A nanobody against ribosomal RNA small subunit methyltransferase D

The surface covered by this nanobody consists of a short helix, neighboring strands and several loops, with aliphatic side chains set among histidines and acidic residues. It belongs to ribosomal RNA small subunit methyltransferase D from Gammaproteobacteria. Every structure and every effect on binding described here is a computational prediction, not an experimental measurement.

Target sequence: MKRETCKHKSTAGIRIIGGSLKRSKIEVLNRVGLRPTPNRVRETLFNWLMPFIPGASILDCFAGSGALGLEALSRGAFTCTFVEQDPQIAKHIESNIERFELHTHANLLANDVFEIPDEVVIHADIIFADPPFHYGISQKFLTWVKDKVHQDSRLVIECGKHETLNLEGFEIIKELKTGIDSLHLLRPIS

Starting nanobody: EVQLVESGGGVVQPGGSLRLSCAASGFTLSDYDLYWYRQAAGIERELIATIAPNGRTRYVDSVKGRFTISRDNSENTMYLQMNSLRAEDTGLYYCARLVIFPTVELYWGQGTLVTVSS

Here is the predicted structure of the unmutated complex.
């Protein structure tokens, strides 16, 4: 089934919370199905990640607005690779990379995340996965990624509040439940 | 021209040590993720160690505590120190460079053979 979406130009109220780009506004395409992580959730997440961010390589697997990857870069991550399959959303992420002058620290792969090379996953110190909550994509991603990460990686995954994830191969470090979703900070067991 | 040349392979008894070198030319080693892979006969190449531009290292469980990846920026050379060698460490060892911009590519050396036998 083909879903038709209406494109709207909008400046959503997403701001970088901390770091060198603090208070900068992220311009986000207002589109059905594109839902940026709320500021409060991002603040909590980056408090958890603070020990790991300096110098880290970031992989933002379902980048959407790019808010997670951009926040990480602002807070001292070394690089970020954004993955976004939708070409219009991907172009918008590239526009923000240019606007923030991040071309030497960020790139975009306009691909299905499941088709990226394993070495891109291995390269990453911190992996963000905020997939759409329908169709079991969170579990598909977790199953796909578990044999590709290194022991020192950290994985941040979001899922719907009614999803139960099989976390085989991972250990939960932190968890946040909201009214609509769950956010997990994971590390590989072996 | 980008080149990676491995050396230092050889025959060693179980429990022994070897140091592999990966000399780079045509690029600055410290700007890239660098990798050591190994390939035993009849098996796909296996990633064993990485070093990132920031100096952070990673190892697979089978070599952790026994192998150490390092680099010398003044010599533009990466090393793999292999201690407590075992028969299953026998194989062809490759160094590799990851390029992410503008596309993701791995660049490989030719390999150096390590044989662990009594």
């Amino acid at each position: 089934m083909k879903r038709e979406t209406c494109k709207h130009k909008s400046t959503a109220g997403i701001r970088i919370i901390g770091g060198s780009l603090k208070r900068s506004k992220i311009e986000v395409l207002n589109r059905v199905g594109l839902r940026p992580t709320p500021n409060r959730v991002r603040e909590t997440l980056f408090n958890w990640l603070m020990p790991f961010i300096p110098g880290a390589s970031i992989l933002d697997c379902f980048a959407g607005s790019g808010a997670l990857g951009l926040e990480a870069l602002s807070r001292g991550a070394f690089t970020c690779t954004f993955v976004e399959q939708d070409p219009q959303i991907a172009k918008h992420i590239e526009s923000n990379i240019e606007r923030f002058e991040l071309h030497t620290h960020a790139n975009l792969l306009a691909n299905d995340v499941f088709e990226i090379p394993d070495e891109v996953v291995i390269h990453a110190d911190i992996i963000f996965a905020d997939p759409p909550f329908h169709y079991g994509i969170s579990q598909k991603f977790l199953t796909w990624v578990k044999d590709k990460v290194h022991q020192d990686s950290r994985l941040v995954i979001e899922c719907g509040k009614h999803e139960t994830l099989n976390l085989e191969g991972f250990e939960i470090i932190k968890e946040l439940k909201t009214g609509i979703d769950s956010l997990h900070l994971l590390r590989p067991i072996s | 021209e980008v080149q990676l040349v491995e050396s230092g392979g050889g025959v060693v008894q179980p429990g022994g040590s070897l140091r592999l070198s990966c000399a780079a030319s045509g690029f600055t080693l410290s700007d890239y993720d660098l990798y050591w892979y190994r390939q035993a006969a009849g098996i796909e190449r296996e990633l064993i160690a990485t070093i990132a531009p920031n100096g952070r290292t990673r190892y697979v469980d089978s070599v952790k505590g026994r192998f150490t990846i390092s680099r010398d920026n003044s010599e533009n050379t990466m090393y793999l120190q292999m201690n407590s060698l075992r028969a299953e460490d026998t194989g062809l060892y490759y160094c590799a460079r990851l390029v992410i911009f503008p596309t993701v590519e791995l660049y490989w050396g030719q390999g150096t053979l390590v044989t662990v036998s009594s």

Numbering is sequential along each chain, not by an antibody scheme. Each step makes changes to the baseline, the nanobody with the best computed result so far.

The first step combines p.Pro53Asp and p.Arg56Glu in CDR2. Pro53 rests against target Phe78, and Arg56 forms a salt bridge with target Asp125. The calculation strongly disfavors the pair and finds no reliable binding geometry. Repulsion between the new carboxylates and Asp125 is a plausible cause.

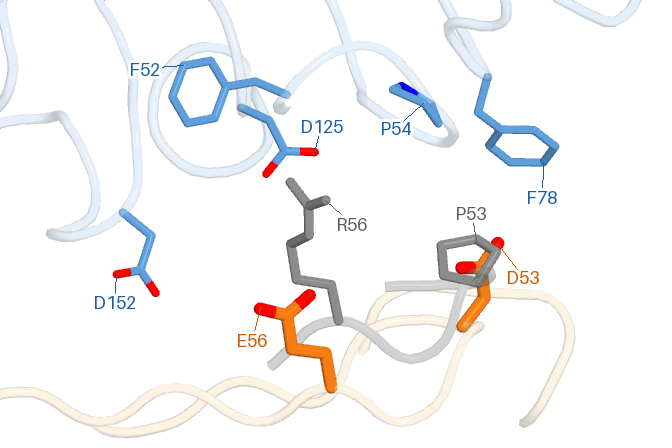
Changes p.Pro53Asp and p.Arg56Glu near target Phe78 and Asp125, with old side chains gray, new ones orange and target residues blue. Here and below, any dashes link polar atoms that lie close in one sampled model; some don't hold up in repeat predictions, and the text doesn't count them.

The next change is p.Ile100Trp in CDR3. Ile100 lies against target His123, and its backbone hydrogen-bonds to target Asn107. Binding is predicted to weaken greatly. The nanobody can no longer be placed with confidence, perhaps because the indole is too large for this site.

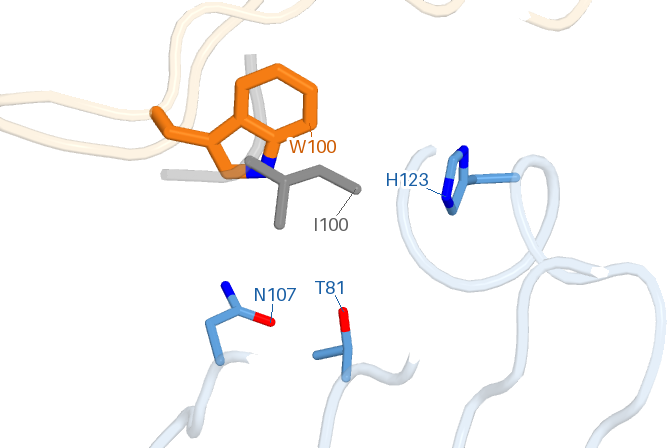
Change p.Ile100Trp, overlaid on the baseline pose, with target Thr81, Asn107 and His123.

Then p.Arg58Leu in CDR2 accompanies p.Val104Lys in CDR3. Arg58 pairs with target Asp125 and touches His150, while Val104 covers target Leu109 and Val120. This step is strongly disfavored, and its contacts are uncertain. Either losing a salt bridge or putting a charge on an aliphatic patch could be responsible.

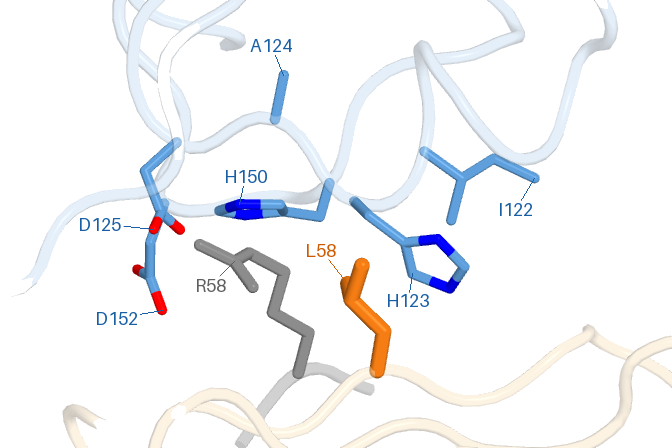
Change p.Arg58Leu beside target Ile122, Asp125 and His150.

Another step joins p.Asp33Asn in CDR1 with p.Tyr59His in CDR2. Asp33 hydrogen-bonds to target His123, whereas Tyr59 only grazes target His150. Together they are predicted to weaken binding. No dependable pose emerges; an amide may partner the histidine less well than a carboxylate, but the changes are not separated.

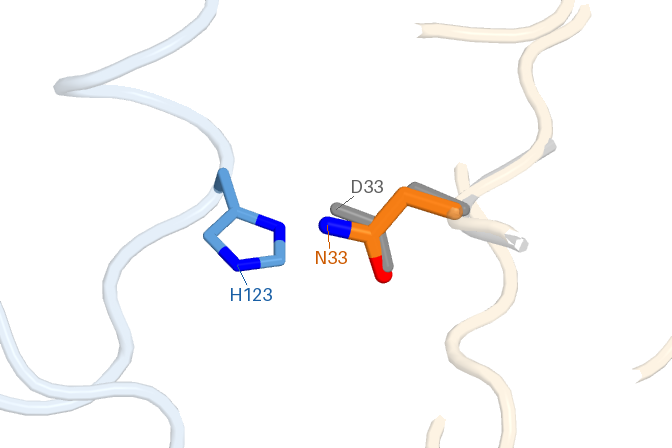
Change p.Asp33Asn, overlaid on the baseline pose, with target His123.

In CDR3, p.Leu98Phe and p.Ile100Leu alter two residues that both touch target His123. The calculation favors the pair, and both enter the baseline. Phe98 reaches target Glu119 and Val120 as well as His123, while Leu100 keeps the contacts of isoleucine. Elsewhere, binder Arg56 gains a hydrogen bond to target His150, and binder Arg58 meets target Lys148. Broader coverage of the helix by the ring may explain the gain, though neither change is tested alone.

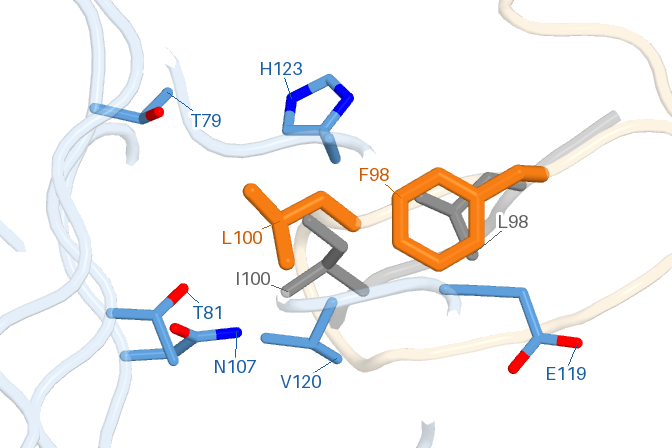
Changes p.Leu98Phe and p.Ile100Leu with target Asn107, Glu119, Val120 and His123.

Next come p.Arg56Ser and p.Phe98Lys. Arg56 engages target Asp125, His150 and Asp152, and Phe98 lies along the target helix. Predicted binding is much weaker, with no trustworthy pose. Serine is probably too short to replace the arginine, and lysine lacks the flat nonpolar face of the ring.

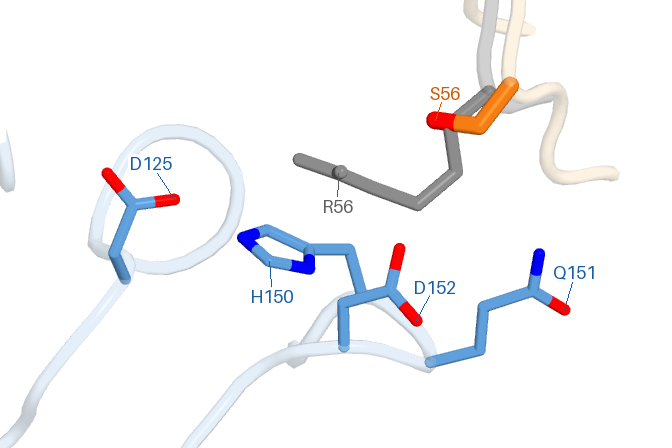
Change p.Arg56Ser, overlaid on the baseline pose, with target Asp125, His150 and Asp152.

The changes p.Tyr35Ser in CDR1 and p.Leu106Asn in CDR3 replace two side chains resting on target Glu119. They are strongly disfavored by the calculation. Asn106 hydrogen-bonds to Glu119, but Ser35 merely brushes target His123 and the nanobody shifts. Binder Arg58 gains polar contacts, while binder Asp33 and Arg56 lose their hydrogen bonds to target histidines. The new bonds apparently do not repay the lost packing and displaced contacts.

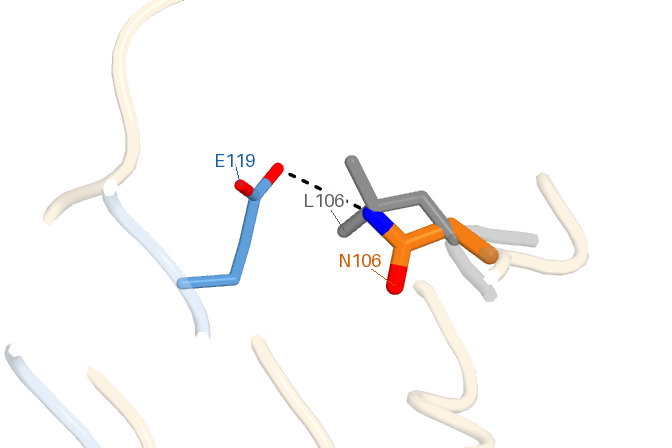
Change p.Leu106Asn beside target Glu119.

A further step couples the reversion p.Phe98Leu with p.Val99Pro in CDR3. Phe98 spans target Glu119, Val120 and His123; Val99 has no lasting target contact. The combination is predicted to weaken binding sharply and leaves the pose unresolved. Besides the loss of the ring, proline may distort the loop next to its backbone bond with target Asn107.

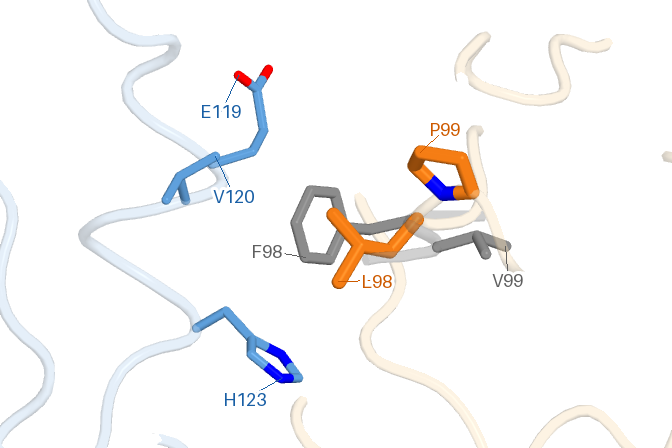
Changes p.Phe98Leu and p.Val99Pro, overlaid on the baseline pose, with target Glu119, Val120 and His123.

Now p.Asp33Gln is paired with p.Phe101Ala in CDR3. Asp33 bonds to target His123, and Phe101 lies across target Thr79 and the stretch from Thr104 to Asn107. The calculation strongly disfavors this variant and cannot place it reliably. A methyl group presumably leaves much of that surface uncovered, although the lost carboxylate may also matter.

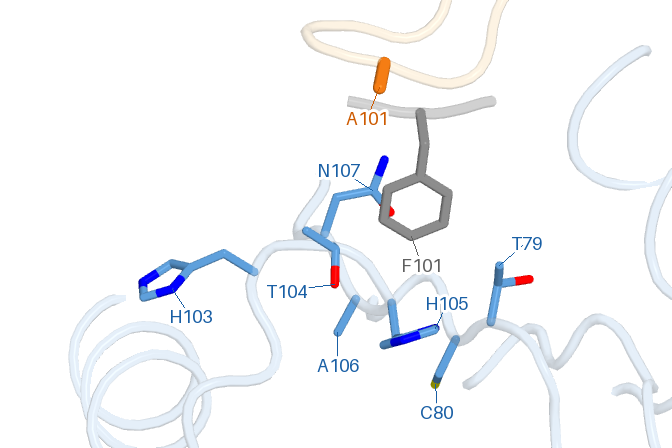
Change p.Phe101Ala, overlaid on the baseline pose, with target Thr79, His105, Ala106 and Asn107.

The single change p.Leu100Asn replaces the leucine that touches target His123 and bonds through its backbone to Asn107. A large loss of binding is predicted, without a credible pose. Since the two side chains are similar in size, polarity is the likelier problem.

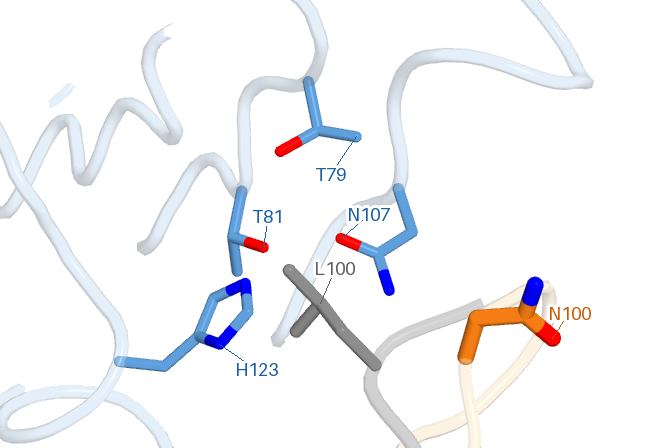
Change p.Leu100Asn, overlaid on the baseline pose, with target Thr81, Asn107 and His123.

The same leucine, with the same contacts, next undergoes p.Leu100Ser. This too is strongly disfavored. Ser100 keeps the backbone bond but no longer reaches target His123; the nanobody moves, and binder Arg58 loses its hold on target Asp147, Lys148 and Val149. The backbone bond alone seems insufficient to seat the loop.

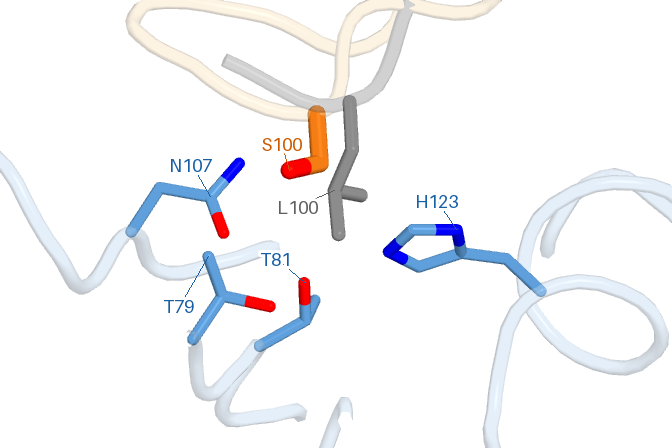
Change p.Leu100Ser with target Thr81, Asn107 and His123.

Then p.Arg56Gln and p.Leu100Gln replace the partner of target Asp125 and His150 and the leucine against His123. Computed binding weakens greatly. Gln100 retains the backbone bond, hydrogen-bonds to target Thr81 and touches Val120 instead of His123. Gln56 only skims target Asp152, and binder Arg58 loses contacts with target Asp147 and Lys148. The missing salt bridge and histidine contacts probably outweigh the added bond.

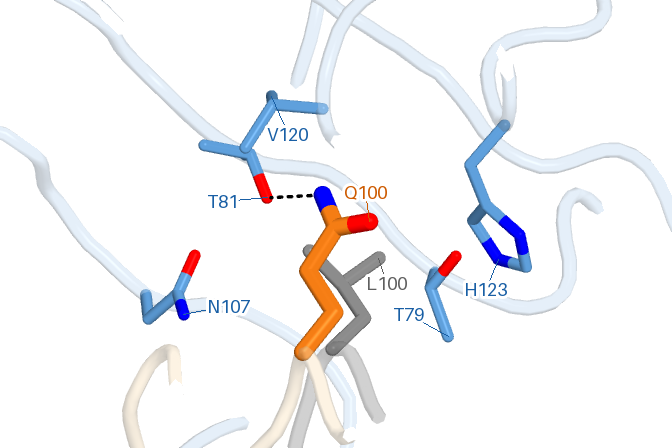
Change p.Leu100Gln with target Thr81, Asn107, Val120 and His123.

The following step makes p.Leu34Met in CDR1 and p.Thr103Arg in CDR3. Leu34 has no persistent target contact, and Thr103 scarcely reaches target Asn107. The pair is predicted to strengthen binding and joins the baseline. Neither new side chain engages the target steadily, so the contacts do not explain the gain.

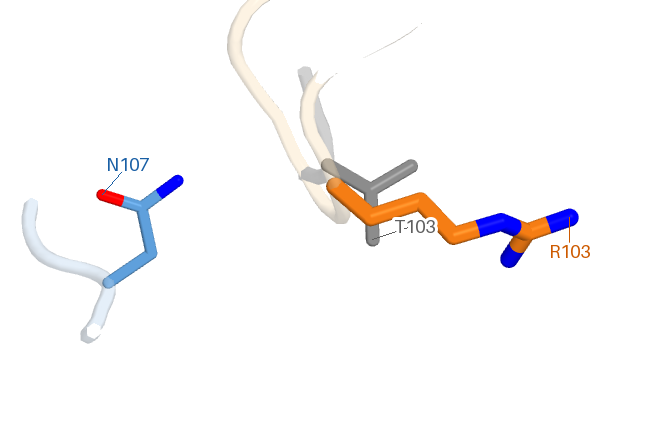
Change p.Thr103Arg near target Asn107.

With p.Tyr35Asp and p.Phe98Tyr, two binder rings lying on the target helix change: Tyr35 touches target Glu119, and Phe98 also covers Val120 and His123. The calculation disfavors the step. Asp35 hydrogen-bonds to His123, and Tyr98 lacks the Val120 contact. The pose shifts, adding some packing elsewhere but breaking hydrogen bonds made by binder Asp33, Tyr37 and Arg56. The new aspartate may compete with Asp33 for the histidine.

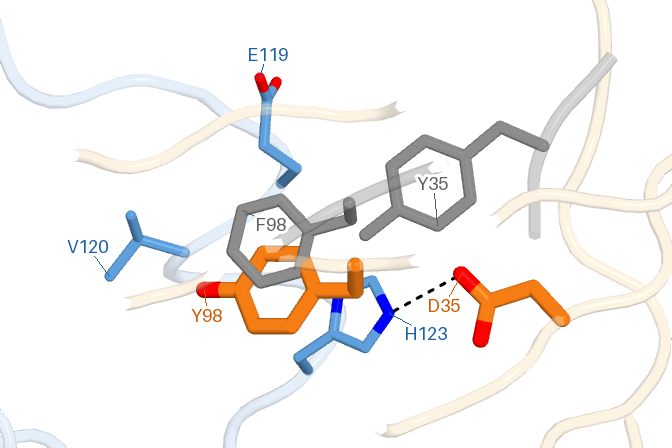
Changes p.Tyr35Asp and p.Phe98Tyr with target Glu119, Val120 and His123.

In CDR2, p.Arg58Phe replaces an arginine that now lies on target Ile122 and His150 and hydrogen-bonds to the backbone of Asp147 and Val149. The change is favored by the calculation and is kept. Phe58 sits against target Ile122, Lys148, Val149 and His150, suggesting that a ring's packing more than replaces those bonds. The earlier leucine here came with p.Val104Lys, so it offers no clean comparison.

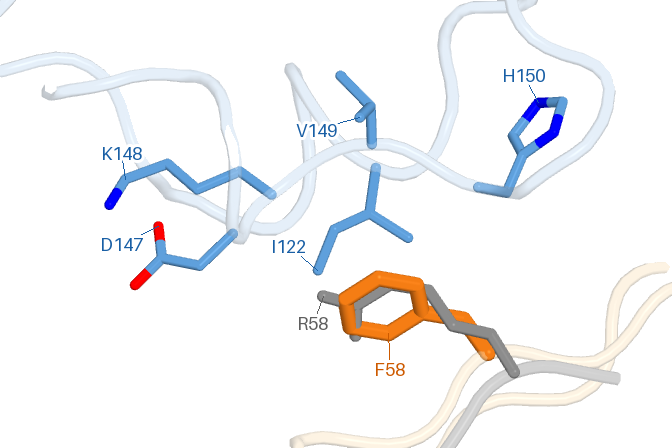
Change p.Arg58Phe with target Ile122, Lys148, Val149 and His150.

The best design carries p.Leu34Met, p.Arg58Phe, p.Leu98Phe, p.Ile100Leu and p.Thr103Arg. Its interface is modelled with confidence, and the calculation strongly favors it over the start.

Final nanobody: EVQLVESGGGVVQPGGSLRLSCAASGFTLSDYDMYWYRQAAGIERELIATIAPNGRTFYVDSVKGRFTISRDNSENTMYLQMNSLRAEDTGLYYCARFVLFPRVELYWGQGTLVTVSS

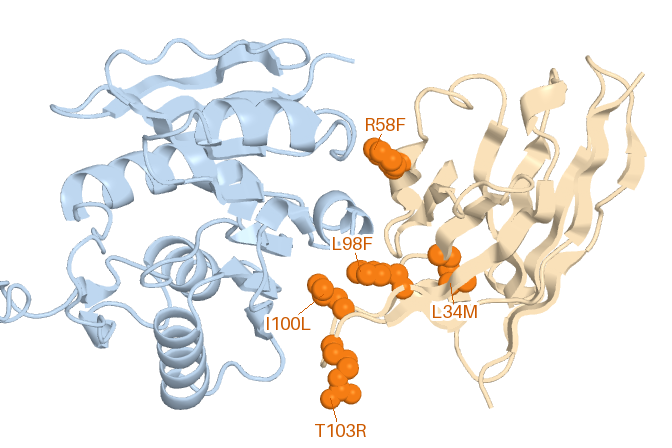
The final complex, with the target pale blue, the nanobody pale orange and side chains that differ from the start as orange spheres.

The predictions favor a binder that covers the target helix from Glu119 to His123 with aromatic and aliphatic side chains: Tyr35, Leu47, Phe98, Leu100, Val104 and Leu106. Binder Phe58 and Phe101 extend that cover onto adjacent loops and strands. Position 100 gives the clearest lesson, calling for a medium-sized aliphatic residue against target His123 alongside its backbone bond to Asn107. The favored designs also keep binder Asp33, Tyr37 and Arg56 paired with target His123, Glu119 and Asp125, respectively.

The predictions argue against tryptophan or small polar residues at position 100. Less directly, because the changes come in pairs, they also argue against removing Asp33 or Arg56, shrinking Phe101, placing proline at 99, or trading nonpolar cover for polar groups, even ones that add a hydrogen bond.